# Reading an antibody interface with riboflavin synthase

The target is bacterial riboflavin synthase, which catalyzes the last step of riboflavin biosynthesis; the sequence used may represent a single domain.

Target sequence: MQGHVDGVGEVVRVEREGDHVLLDVRLPRVVRDVTVLHGSIAMGGVSLTVNAMPEPDVAQVALIPYTWEVTNLRDLTPGDGVNLEGDMLGKFVVEYLERTGRGGPRPGE

Starting antibody Fv: VH: QVQLVESGPGRVKPSQTLSLTCTVSGDSISSENYKWNWIRQPAGKELEWIGRIKSDGRTLYNPSLKSRVTISVDRSKNEFSLTLNSVTAADTAVYFCGREKIGIGIDYWGQGTLVTVSS VL: AIQMTQSPSTLSASVGDRVTITCRASQDVIYKLAWYQQKPGKAPKLLIYDIKKLQSGVPTRFSGSGSGTEFTLTISSLQPDDFASYYCQQLLNSYTFGRGTKVEIK

Predicted complex (target, then binder):
Amino acid sequence: MQGHVDGVGEVVRVEREGDHVLLDVRLPRVVRDVTVLHGSIAMGGVSLTVNAMPEPDVAQVALIPYTWEVTNLRDLTPGDGVNLEGDMLGKFVVEYLERTGRGGPRPGE
Amino acid sequence: QVQLVESGPGRVKPSQTLSLTCTVSGDSISSENYKWNWIRQPAGKELEWIGRIKSDGRTLYNPSLKSRVTISVDRSKNEFSLTLNSVTAADTAVYFCGREKIGIGIDYWGQGTLVTVSS
Amino acid sequence: AIQMTQSPSTLSASVGDRVTITCRASQDVIYKLAWYQQKPGKAPKLLIYDIKKLQSGVPTRFSGSGSGTEFTLTISSLQPDDFASYYCQQLLNSYTFGRGTKVEIK
């Protein structure tokens, strides 16, 4: 696998909660299918933990102020696109299930 | 030198569509470093942000205007445009286009164009 | 949408005065706060971004401060060129302007 970006998400919300900045991103299907609560997702090249899934196709990450301030994530506002890479473990599992015929059909493939 | 110039009709009849174009010179509308904004100001009143667009076509609109507003970009002409449907007298204002430098704000503004909505 | 409450609406001052204008947001704007100056018949001019960073070419008598939801523009010693209207803007979500503060000669 030579991919660097699995898809482009859309920023839907940026909000401060306590000492963290919450960033909610709507996921394209290929990323959504491998994204789980408390799993990993890369946004704009930054590897992050999924803090919540406010909607089935929306992942929220929680950024400490330092991360927000020193990465290009600070420039994101609602409506902006952001490069996404899905969870590597999730990609492995989906690939394994598809090879063995256990994964079931995925819409839009 | 960057310059933004608004153009379009100065008068629009109620219930019709207001259309404006911002011509950008001295800079590329395709740059990933900028967002392209429309702002308006009724006489003697506050600034009201209408919306903005990036070169990839992604938009964000003022929720109070969202149902009536379309912003588009024409890369070949180095222009971006505003369409506001179903106008009323409340839409009479000076309309500005603006270049937003990402991470900063609207650092270049057009001179503004007055649009009057009247019969 | 994030509401911006700006005060005062009008301020009378003399040359040399220290002028303070306040802007309050209905929620944390996470550094995405700018200040603009507008003179009659002209487009606004960017003064301050990221709460306190001075735009190139803006005199150092202008400064910004604040955090979270409350922000201040200060003119340390008012000059004749500074009689104008001033607007705050949040750029986090739906880019809301304050209603403006007109600084007038006393």

The site combines strand residues (V8 to E10, V14 to R16, V21, G79 to G81), helical residues (W68, R74, D75) and the loop from L76 to P78. Target residues have no prefix, while H: and L: mark the antibody's heavy and light chains, each numbered sequentially. All structures and binding outcomes here are predictions from modelling, not measurements.

Initially, H:K35 and H:R52 each hydrogen-bond to T77 and form a salt bridge with D80. The light chain covers the V14, V21 and W68 patch and pairs charges with R16, R74 and D75. Each variant is built on the reference, meaning the best design so far, and compared with it.

## H:S55A + H:G105A + L:Y31K + L:N93P

The predicted binding outlook for this combination is negative. In the reference, L:Y31 rests against W68 and L:N93 against P78, while the two heavy-chain positions make no consistent contact. The variant cannot be placed reliably on the target, so its contacts are unknown and no single substitution can be blamed. The starting design stays.

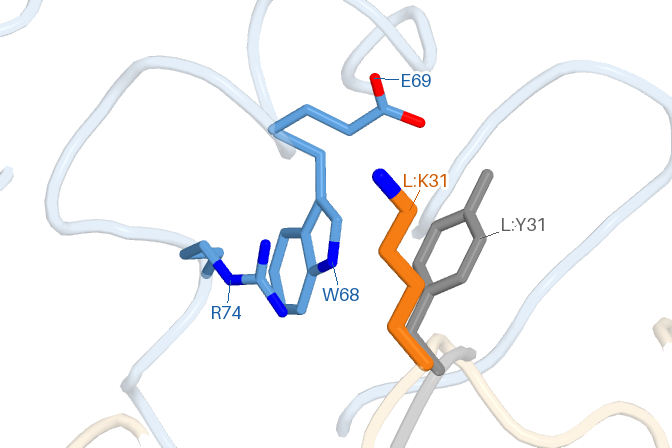
L:Y31K, laid onto the earlier pose near W68, E69 and R74, with the old side chain gray, the new one orange and target residues blue. The close-ups each come from a single predicted structure, whose polar contacts are dashed; only those that persist from model to model count as bonds in the text.

## L:L92Y

It would seem that L:L92Y leaves predicted affinity lower. The leucine, in CDR-L3, lies against V14, a natural hydrophobic pairing. Tyrosine gives no dependable binding arrangement, perhaps because its larger, rigid ring fits poorly there. Leucine is retained.

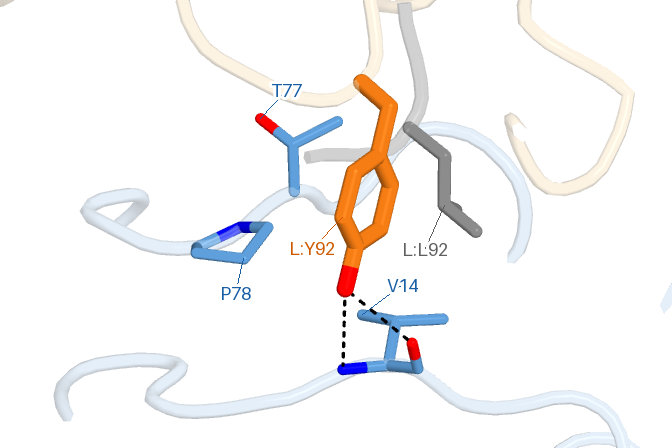
L:L92Y beside V14, T77 and P78.

## L:I30L

Modelled binding by the L:I30L variant surpasses that of the reference, which it replaces. In CDR-L1, isoleucine touches V14, E15, R16, V21 and W68; leucine keeps only R16, V21 and W68. L:Y31 also leaves W68, and L:K53 no longer sits near the like-charged R74. Relief of that repulsion might help, but the contacts offer no firm explanation.

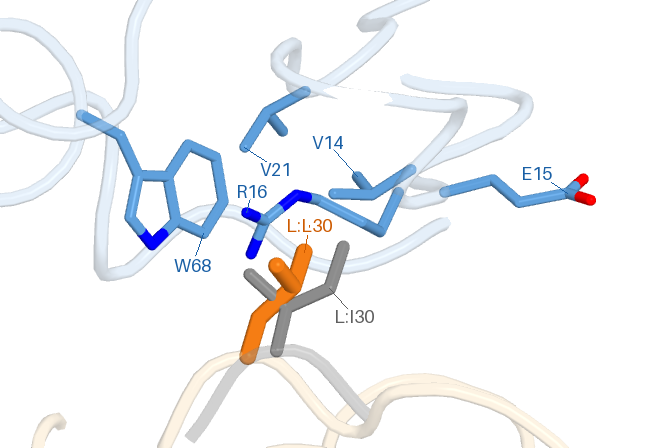
L:I30L among V14, E15, R16, V21 and W68.

## H:T59D

With H:T59D in place, the antibody is expected to bind about as before. The CDR-H2 threonine only grazes G79, and aspartate makes no lasting contact, so the new charge has no evident partner. The reference is unchanged.

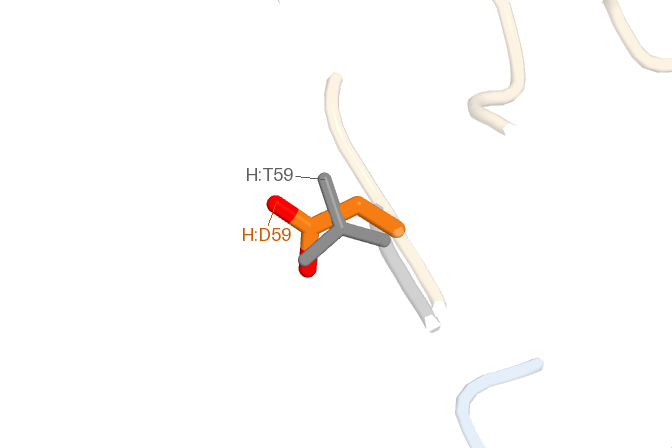
H:T59D, with no target residue close enough to draw.

## H:R58F + H:T59D + L:Y31M + L:S94G

For this set, the computed outlook is positive, and it becomes the reference. H:R58 formed a salt bridge with E10 and lay against D80 and G81. Phenylalanine gives up the charge pair but spreads across V8, E10, G79, D80 and G81. Glycines leave backbone exposed, which can offer a flat seat for a ring.

H:D59 just brushes G79, and L:94 stays clear of the target. L:Y31, which hydrogen-bonds to E69 in the outgoing reference, gives way to a methionine that skims R74. L:K32 gains packing on T77 but loses its D75 salt bridge, and H:R52 loses its T77 hydrogen bond. The ring is a plausible contributor, though this variant cannot isolate it.

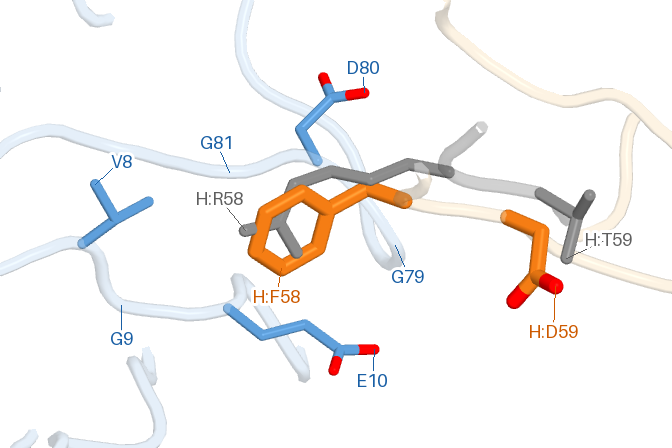
H:R58F + H:T59D by the V8 to E10 and G79 to G81 segments.

## H:F58R + H:D59T + L:L30I + L:M31Y

These reversions appear to leave predicted affinity much lower, and none is kept. Arginine at H:58 touches only D80 and G81, without recovering its E10 salt bridge, and H:T59 loses touch with G79. L:I30 adds E15, while L:Y31 makes only glancing contacts around W68. Lost ring packing could explain the drop, but the four effects are entangled.

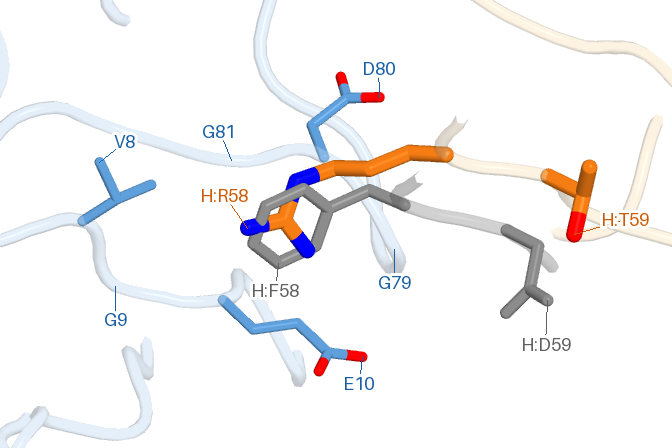
H:F58R + H:D59T near V8, E10, G79, D80 and G81.

## H:E32D

Predicted binding by the H:E32D variant resembles that of the reference, which stands. Neither acid at this CDR-H1 position engages the target consistently, so shortening the side chain while keeping its charge probably changes little.

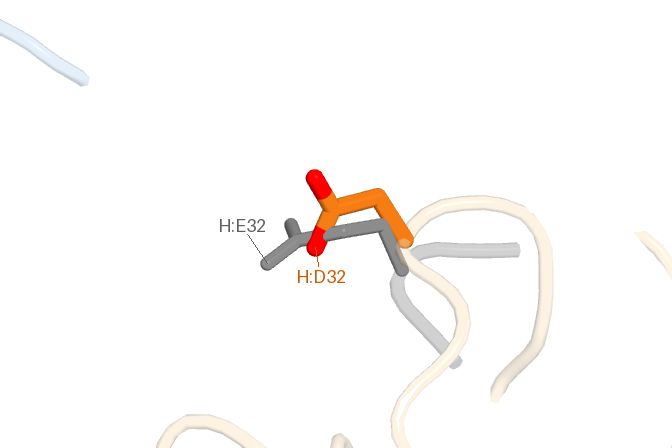
H:E32D, with no target residue in drawing range.

## H:L60N

Once H:L60N is introduced, the antibody is predicted to bind more tightly, and the substitution is carried forward. This CDR-H2 leucine leaned on P78; asparagine instead hydrogen-bonds to its backbone. Proline has no backbone NH, but its carbonyl can accept a bond from an amide, which may explain the gain. H:R52 also regains its bond to T77, and L:K32 is no longer close to the like-charged R74.

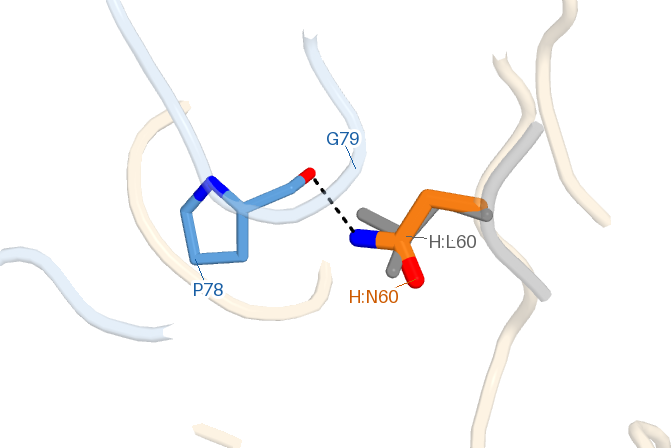
H:L60N next to P78 and G79.

## L:L30I

The modelled outlook for L:L30I is neutral, so leucine stays. Isoleucine keeps R16, V21 and W68 and adds E15. Leucine's earlier advantage therefore seems to depend on the surrounding design, and either isomer can serve this patch.

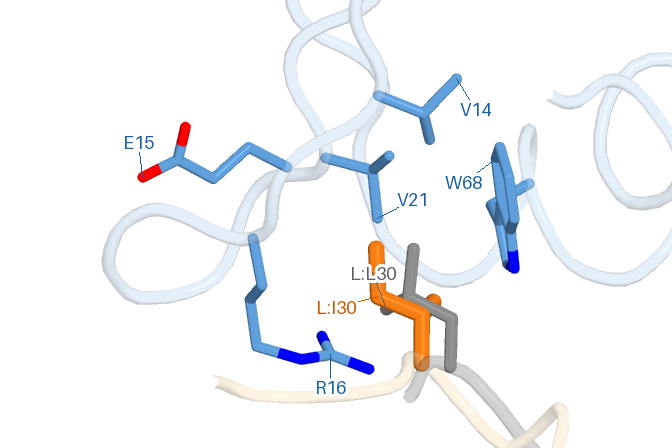
L:L30I against V14, E15, R16, V21 and W68.

## H:R52Y

H:R52Y would seem to leave computed affinity far lower, and arginine stays. In CDR-H2, its positive guanidinium ties together T77, the P78 backbone and D80. Tyrosine lies against T77 and hydrogen-bonds to D80, but cannot form a salt bridge. The pose shifts as well: H:K35 loses T77 and D80, and H:F58 loses E10. New hydrogen bonds from H:K35 to the D75 backbone and H:N60 to D80 apparently fail to compensate.

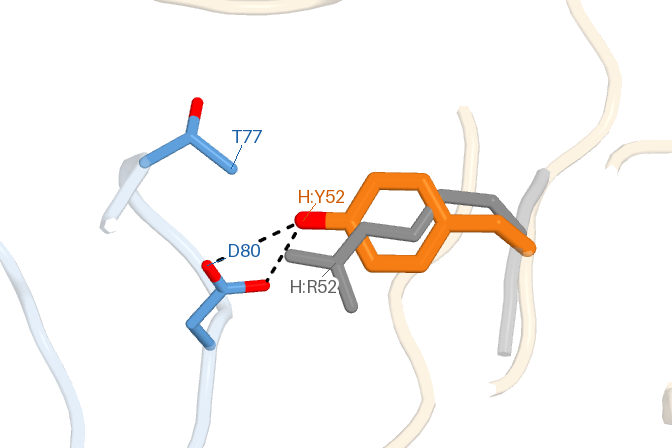
H:R52Y with T77 and D80, the old binder laid onto the new pose.

## H:R52Q

Expected binding by the H:R52Q variant trails the reference by a wide margin, so it is set aside. Glutamine, shorter and uncharged, hardly reaches D80. H:K35 loses T77 and H:F58 slips off E10 and G79, although H:N60 finds D80 and L:N93 meets P78. Both replacements suggest that arginine's charge and reach help hold its neighbors in position.

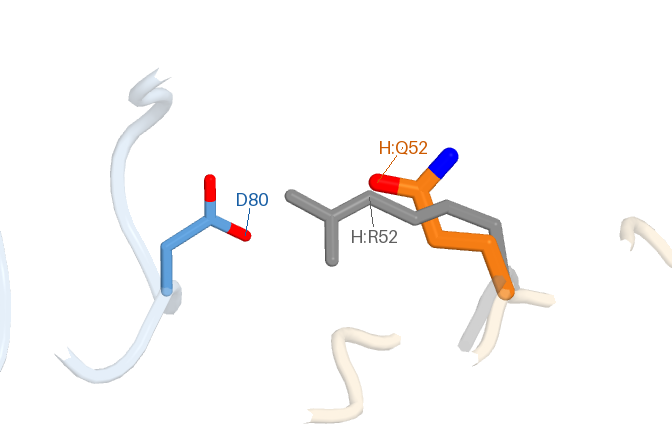
H:R52Q near D80, the old binder laid onto the new pose.

## H:F58G

With H:F58G, the antibody is predicted to bind more loosely. Removing the side chain reduces the broad packing from V8 to G81 to a faint touch on G79. This single substitution supports a role for the ring itself, which is retained.

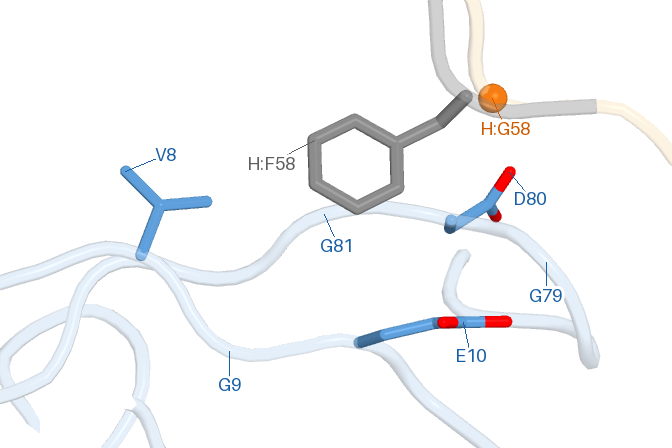
H:F58G facing V8 to E10 and G79 to G81.

## H:D59N

The predicted outlook for H:D59N is neutral, and aspartate remains. Both residues only graze G79, and L:K32 edges back toward R74. With threonine, aspartate and asparagine faring alike, charge seems unimportant here.

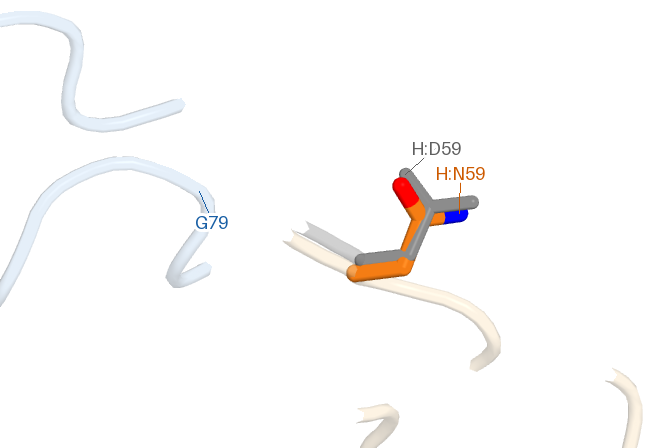
H:D59N beside G79.

## L:L92F

It appears that L:L92F leaves modelled affinity much lower, so it is not kept. Phenylalanine still meets V14, and L:N93 gains P78, but H:N60 loses its P78 backbone bond and L:K32 leaves T77. Since tyrosine also fared poorly, the likely problem is ring bulk disturbing nearby contacts, rather than the hydroxyl.

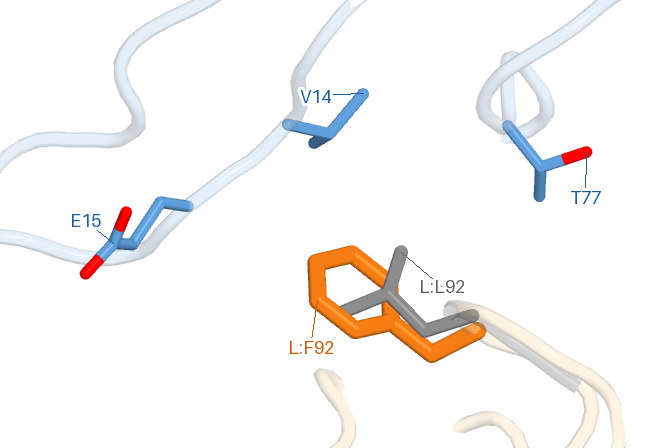
L:L92F with V14, E15 and T77.

## H:F58V

Computed binding by the H:F58V variant falls far behind the reference, which is kept. Valine only skims G79 and G81, and L:K32 again approaches R74. Hydrophobicity alone seems insufficient to replace a broad ring. The contacts do not explain why valine costs more than glycine.

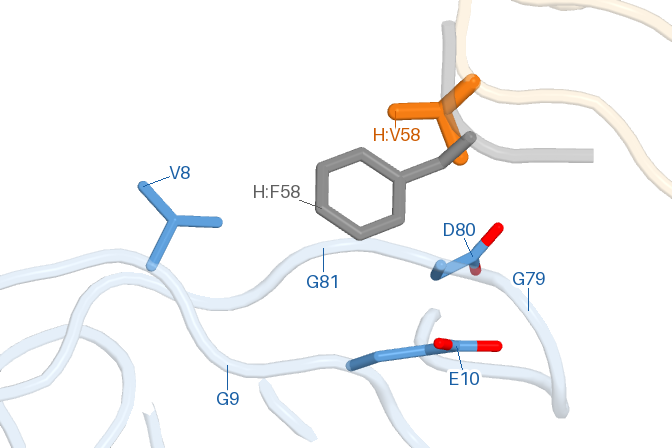
H:F58V opposite V8, E10, G79, D80 and G81.

## The best design and what the target wants

The best design carries H:R58F + H:T59D + H:L60N + L:I30L + L:Y31M + L:S94G. It has a confidently modelled interface and is predicted to bind far better than the start.

Final sequence: VH: QVQLVESGPGRVKPSQTLSLTCTVSGDSISSENYKWNWIRQPAGKELEWIGRIKSDGFDNYNPSLKSRVTISVDRSKNEFSLTLNSVTAADTAVYFCGREKIGIGIDYWGQGTLVTVSS VL: AIQMTQSPSTLSASVGDRVTITCRASQDVLMKLAWYQQKPGKAPKLLIYDIKKLQSGVPTRFSGSGSGTEFTLTISSLQPDDFASYYCQQLLNGYTFGRGTKVEIK

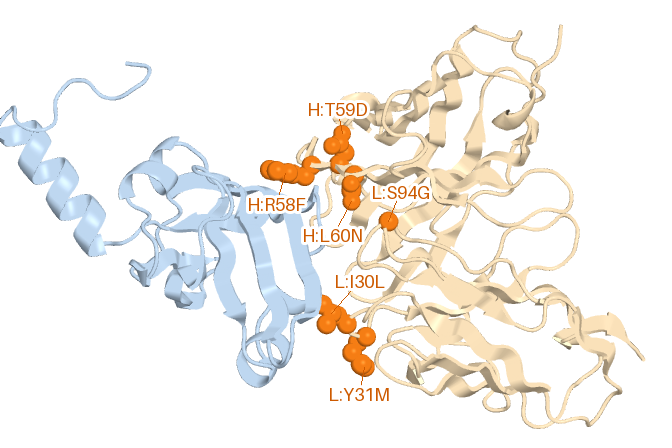
The final complex, with the target pale blue, the binder pale orange and side chains that differ from the start as orange spheres.

The predictions favor an interface centered on T77 to G81. They call for arginine at H:52 to engage T77, P78 and D80, a broad ring at H:58 to cover the surface from V8 to G81, and an amide at H:60 for the P78 backbone. On the light chain, they favor leucine at L:92 against V14, and leucine or isoleucine at L:30 against R16, V21 and W68.

Supporting contacts, never varied here, include H:K35 with T77 and D80, H:I102 with D75, L:D28 with R16, and L:K32 and L:D50 with R74. H:32 and H:59 tolerate the small polar changes tried, while L:M31 and L:G94 have no separately established benefit. The predictions argue against uncharged replacements at H:52, small side chains at H:58 and aromatic bulk at L:92.